The target is a bacterial secreted protein.

Target sequence: MGSFRRCWLLCGVLSVSLPCAGVAQAAPAFVDARDYAGPGGGHERFLAAERQLVRGFDEVCGDTFCEGEYINLWAMRLRCSVDQATGVVVQCVWTFAGSNTRVKSSGLITVNRGRYACVLPLATGTRLETLLQVWETGEGFDALHAPLPGTTANTYDALVDCL

Starting nanobody, numbered sequentially along the chain: QWQLVESGGGLVQAGGSLRLSCTASGFDVSDFYMGWYRQTAGNEREWVAFILDSGKILYADSVEGRFTISRDNAKNTVYLQMNSLKPEDTAVYYCAAEEIDRRTLKRTTYWGQGTPVTVSS

Predicted starting complex, target first:
């Protein structure tokens, strides 16, 4: 129940008594890819694709992204919004977090935190099924480096631009 | 030294078929992501089909079920069999070889010169 439509019948807005019975909430136009039940989707399918991407990130992190300010950088969540009617992905954002801590001469601990939101370079009209096929290419390296549909970019390029 | 030579393009009626070939010299096609892009006037090149070094195959939605990519390692050649051609498939088709150095992660893309395909209605 995420409907903002609360049934308060305010005097003065409309003189008719409207039944509050469940104006059925229209299905949301956009859903999380994990919740997309249409063709080529599925909760476990998306999670498996995300795991391949995380494996690919972990494989390259130590030589690239984890040599910077935050050596403990972690992939947190991949989120994709999907048009429920068409199965077209509108946006994917992959989030990362890290921290840098030090013991000061005073004995206190300095803490710096990093947060990153990396937008993936998707072509307009990319279908979720096609995108998941790219990330399902087998080992994590291929998931990260295989070309994204309709582009000359891959998912790794988004991390280079973001992290 | 590195070379990709496409062939097999031409004029074909809608509903017809063509087979594009891409022969590599200077490297082994089995070591690269090999694929096909196409380009219409005024637009960016778009991804059509790829075969990864592992043998995994990917297709764009617009061609899935109609096009088949394949690789013949003995001939160092990649093919694109295009069936049920539509006027919308009219484009210049480019063979691409993508090398990703596993240690440096540097990506280098080698392009062929392109082979025109025209599908008349």

All structures and binding changes here are computed, and none is confirmed by measurement.

With Y33→L in CDR1, the binder is predicted to hold the target far less tightly. Y33 hydrogen-bonds to target D142 and rests against target H145. Leucine has neither hydroxyl nor ring, and the variant finds no reliable placement, so either feature may matter. The starting design remains the incumbent.

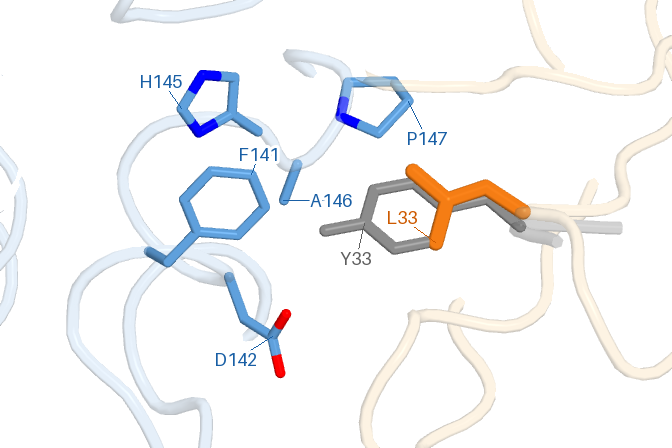
Y33→L near target D142 and H145, with the old side chain gray, the new one orange and target residues blue. The close-ups each come from a single predicted structure, whose polar contacts are dashed; the text goes by what most predictions agree on, which may be fewer bonds.

The predicted consequence of L52→F in CDR2 is a gain in binding. Leucine touches target T137 and D142, while phenylalanine meets D142 and A146. Binder W47 also gains a hydrogen bond to the backbone of target P147, so the benefit may lie partly outside the mutated site. This variant becomes the incumbent.

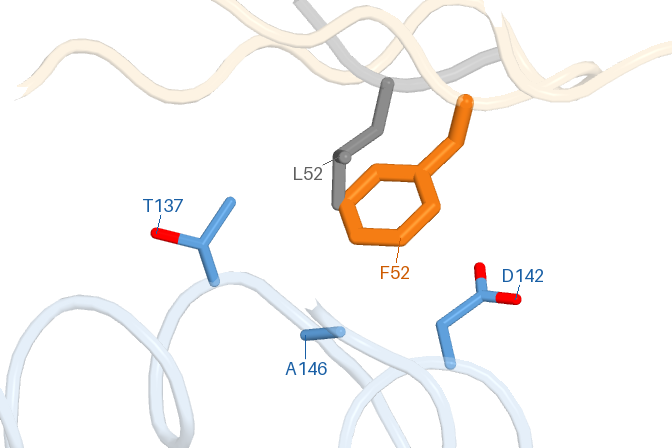
L52→F beside target T137, D142 and A146.

D53→L, applied to CDR2 of the incumbent, yields a tighter predicted binder and is carried forward. D53 sits near target D142, another negative charge. Leucine makes no lasting target contact, which suggests that the gain comes from removing repulsion. Neighbouring binder S54 now hydrogen-bonds to D142, although CDR3 gives up some packing.

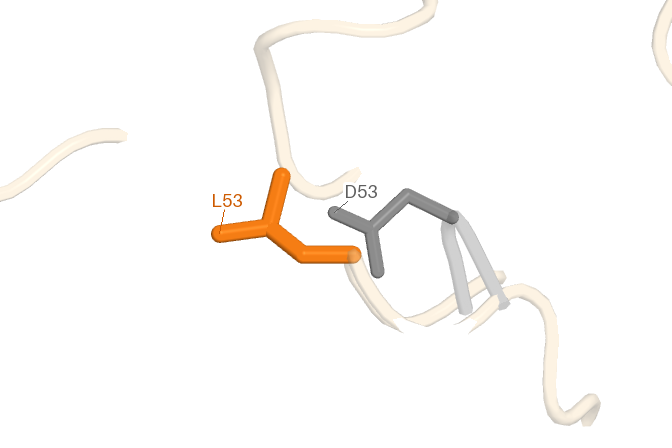
D53→L, with no target residue near enough to be drawn.

When F50→L is introduced into CDR2, predicted binding declines sharply. F50 lies against target H145 and P147, whereas leucine reaches only P147. Binder Y33 also loses its packing with target F141 and H145. The broad ring seems to support both its own patch and the fit next door.

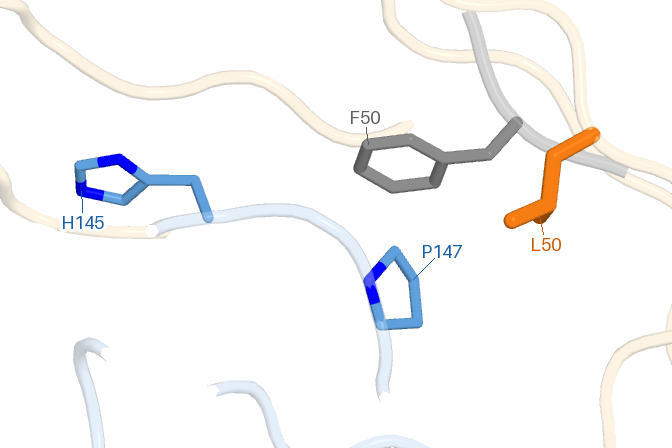
F50→L beside target H145 and P147.

Next to the incumbent, the F50→A variant is expected to bind far worse. No dependable complex emerges. A methyl group presumably cannot span target H145 and P147 as the ring does, in keeping with the leucine result.

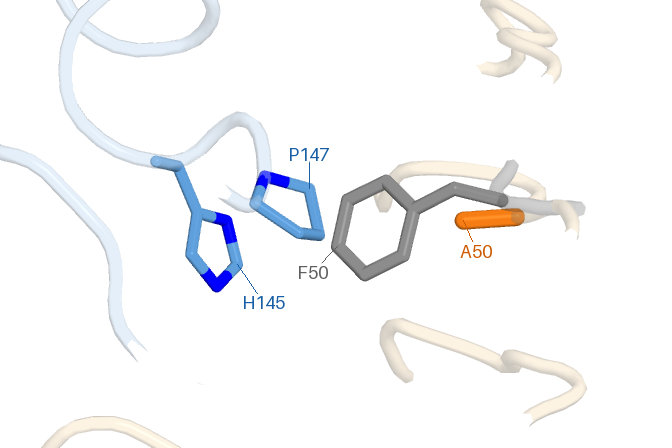
F50→A with target H145 and P147.

In computed binding, R107→S in CDR3 falls far short of the incumbent. Arginine forms a salt bridge with target D157, hydrogen-bonds to the target backbone at T152, and lies along H145 and N154. Serine hydrogen-bonds to N154 and D157, but these neutral interactions apparently cannot replace the charge and reach of arginine.

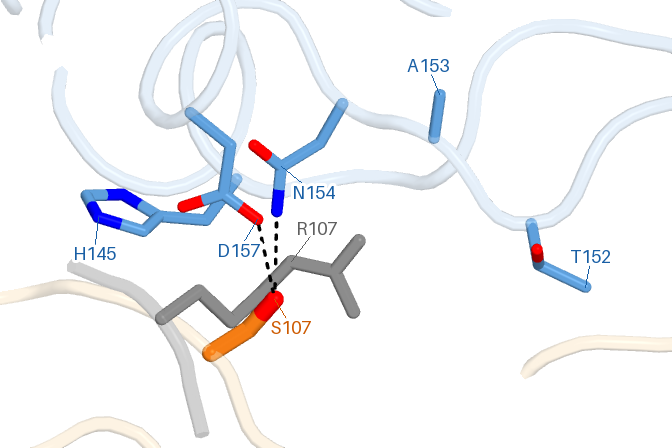
R107→S among target H145, T152, N154 and D157.

With K106→I in CDR3, the binder is predicted to bind less tightly. Lysine touches target V160, while isoleucine has no persistent partner. A long, flexible chain may reach that valine more easily than a branched one, so added hydrophobicity goes unused.

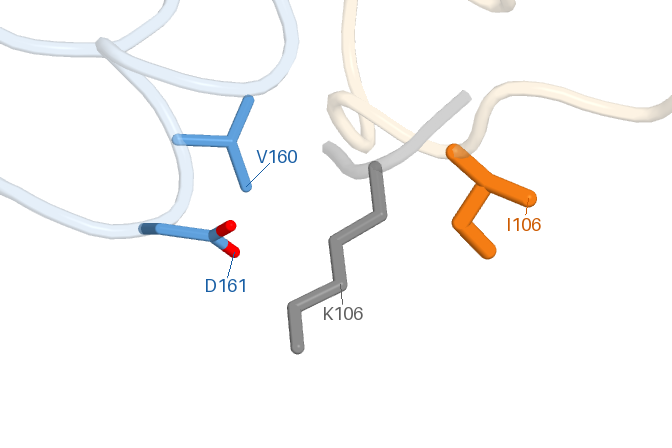
K106→I near target V160 and D161.

For L58→F in CDR2, the computed effect on complex formation is a large loss. Leucine nestles among target V134, T137 and P147. The ring may be too bulky for that space, though the variant's placement is too uncertain to show this.

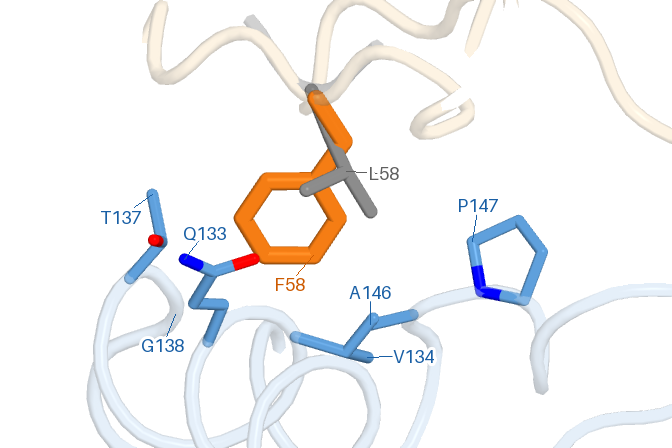
L58→F among target V134, T137 and P147.

S54→G, applied to CDR2, yields a looser predicted binder. The serine's hydrogen bond to target D142 disappears, and contacts elsewhere are unchanged. That points to the hydroxyl as useful, although glycine's extra flexibility could also contribute.

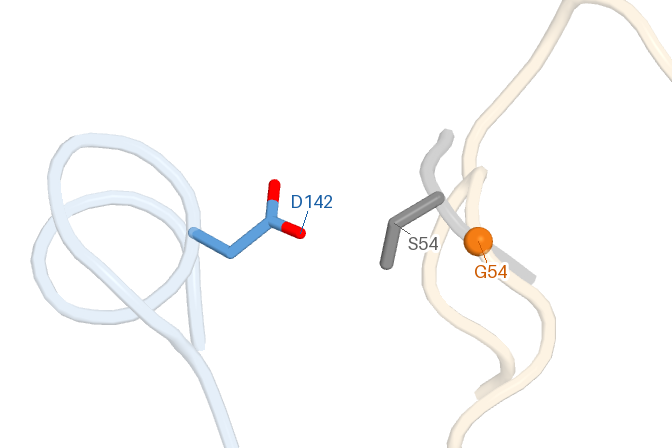
S54→G beside target D142.

When F52→R enters the incumbent, modelled binding drops steeply and no convincing arrangement is found. In the incumbent, F52 covers target T137, G138, D142 and A146. Arginine could in principle pair with D142, but this shallow patch seems to prefer a nonpolar side chain.

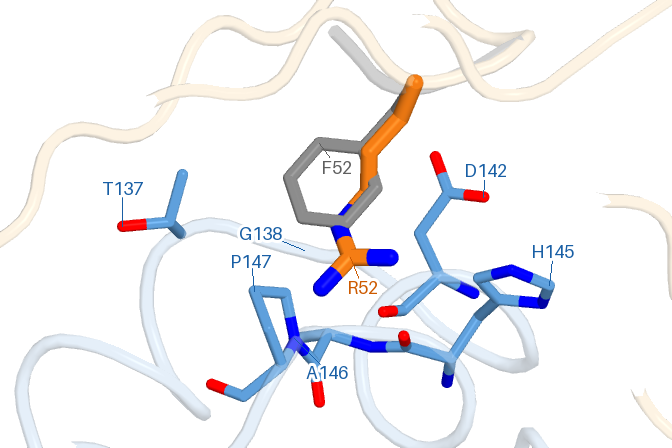
F52→R laid onto the earlier design's pose, near target T137, G138, D142 and A146.

Compared with the incumbent, S54→R is predicted to bind far worse. Serine hydrogen-bonds to target D142, and the arginine variant cannot be placed with confidence. Despite the favorable charge, the long side chain probably does not suit such a close approach.

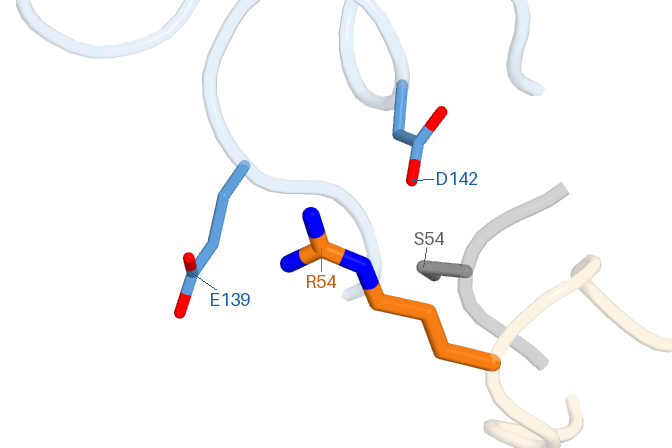
S54→R near target E139 and D142.

The reversion F52→L outperforms the incumbent in predicted binding and replaces it. Leucine keeps contact with target T137, D142 and A146, giving up G138. Binder S54 adds a backbone hydrogen bond to D142, and binder K56 and L58 gain contact with target T137 and A146, respectively. Phenylalanine is favored alongside D53 but leucine alongside L53, so the preference at 52 appears to depend on its neighbour.

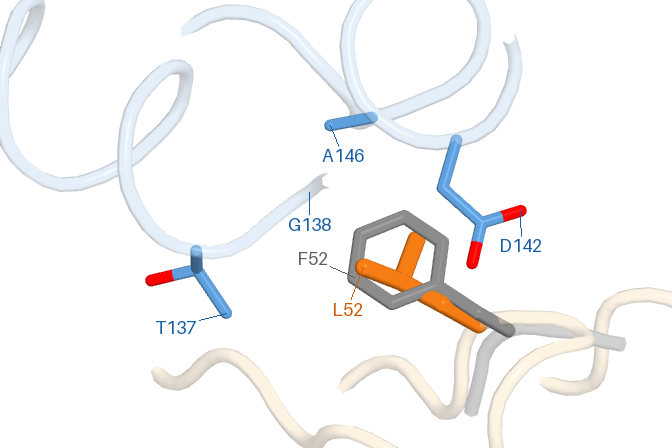
F52→L beside target T137, G138, D142 and A146.

With L105→H in CDR3, the binder is expected to bind far less tightly. L105 touches target T64 and hydrogen-bonds through its backbone to target Y156. Histidine contacts target V60, T64 and Y156 but lacks that bond, and the backbone bond from binder S54 to target D142 also goes. Accommodating the polar ring may unsettle the wider interface.

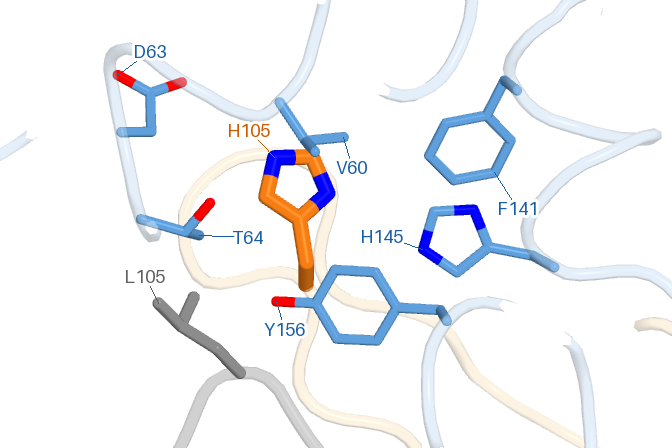
L105→H near target V60, T64 and Y156, with the old binder laid onto the new pose.

The consequence of L105→G is a large predicted loss of binding. Contacts with target T64 and Y156 give way to a backbone hydrogen bond with target H145, while binder F50 and L58 lose some packing. Leucine may help hold CDR3 in a shape that glycine cannot maintain.

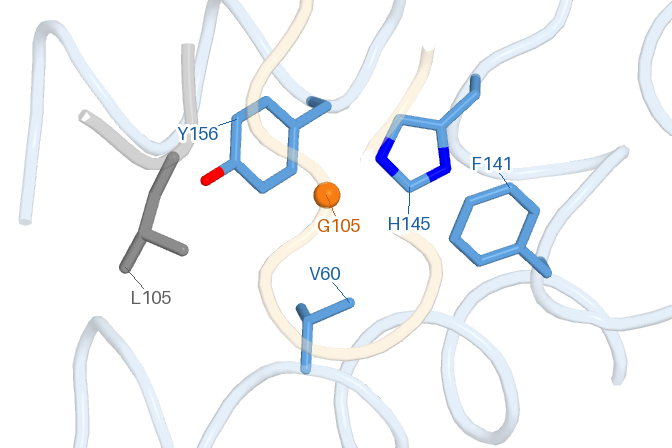
L105→G near target F141, H145 and Y156, with the old binder laid onto the new pose.

S54→A, applied to the incumbent, yields a far looser modelled binder. Both side-chain and backbone hydrogen bonding to target D142 vanish. The binder shifts, and its W47 loses contacts with target P147 and L148. Since alanine differs only by the missing hydroxyl, that group likely helps set the binding orientation.

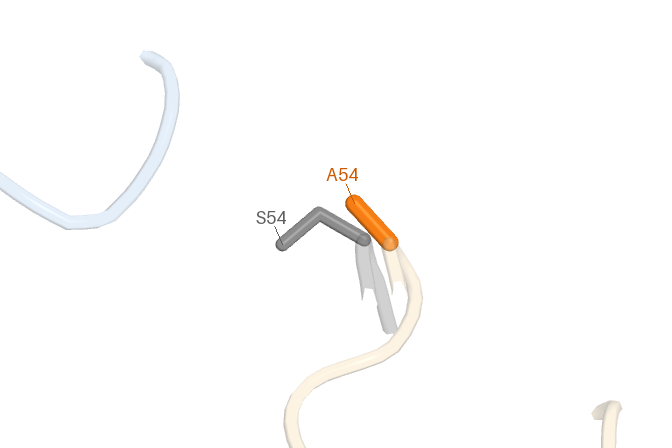
S54→A with the old binder laid onto the new pose and no target residue close enough to be drawn.

When F50→R is introduced, predicted binding declines greatly, leaving no trustworthy model of the complex. A flexible, charged chain replaces the ring lying against target H145 and P147. Together with leucine and alanine, this suggests that the site favors a flat aromatic surface.

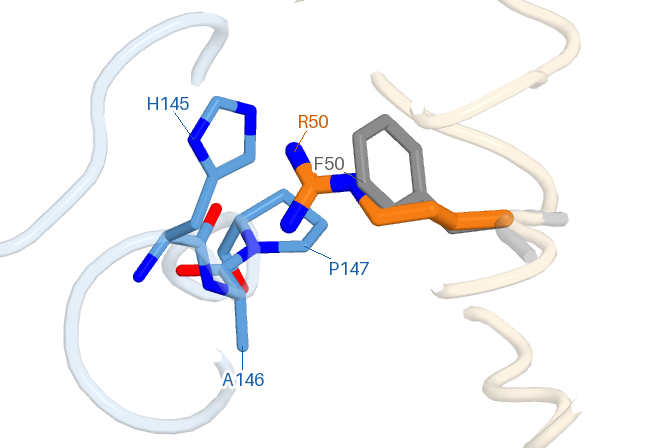
F50→R laid onto the earlier design's pose, near target H145, A146 and P147.

The best design overall differs from the start only by D53→L, since position 52 returns to leucine. It is predicted to bind far better than the start, with a confidently modelled interface.

Final sequence: QWQLVESGGGLVQAGGSLRLSCTASGFDVSDFYMGWYRQTAGNEREWVAFILLSGKILYADSVEGRFTISRDNAKNTVYLQMNSLKPEDTAVYYCAAEEIDRRTLKRTTYWGQGTPVTVSS

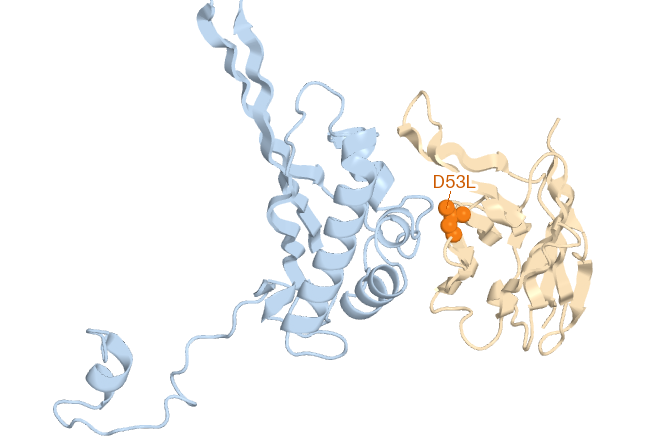
The whole final complex, with the target pale blue, the binder pale orange and the D53→L side chain as orange spheres.

The predictions favor a binder that surrounds target D142 with compact or neutral hydrogen-bond donors, here Y33 and S54, and keeps negative charge away from position 53. Leucine is the only replacement tried at 53, and its value seems to be its lack of charge. Arginine at 52 or 54 is strongly disfavored despite the nearby acid.

Around that polar centre, the models favor closely fitted nonpolar side chains: aromatic F50 against target H145 and P147, and leucines at 52 and 58 against target T137 and A146. Framework W47 covers target P147 to P149, and binder I100 meets target F141 and Y156, though neither is tested by mutation.

In CDR3, the predictions favor L105 by target T64 and Y156, the long K106 reaching target V160, and R107 paired with target D157. They argue against removing the rings at 33 and 50, enlarging 58 to phenylalanine, dropping the hydroxyl at 54, placing histidine or glycine at 105, or trading the salt bridge at 107 for neutral hydrogen bonds.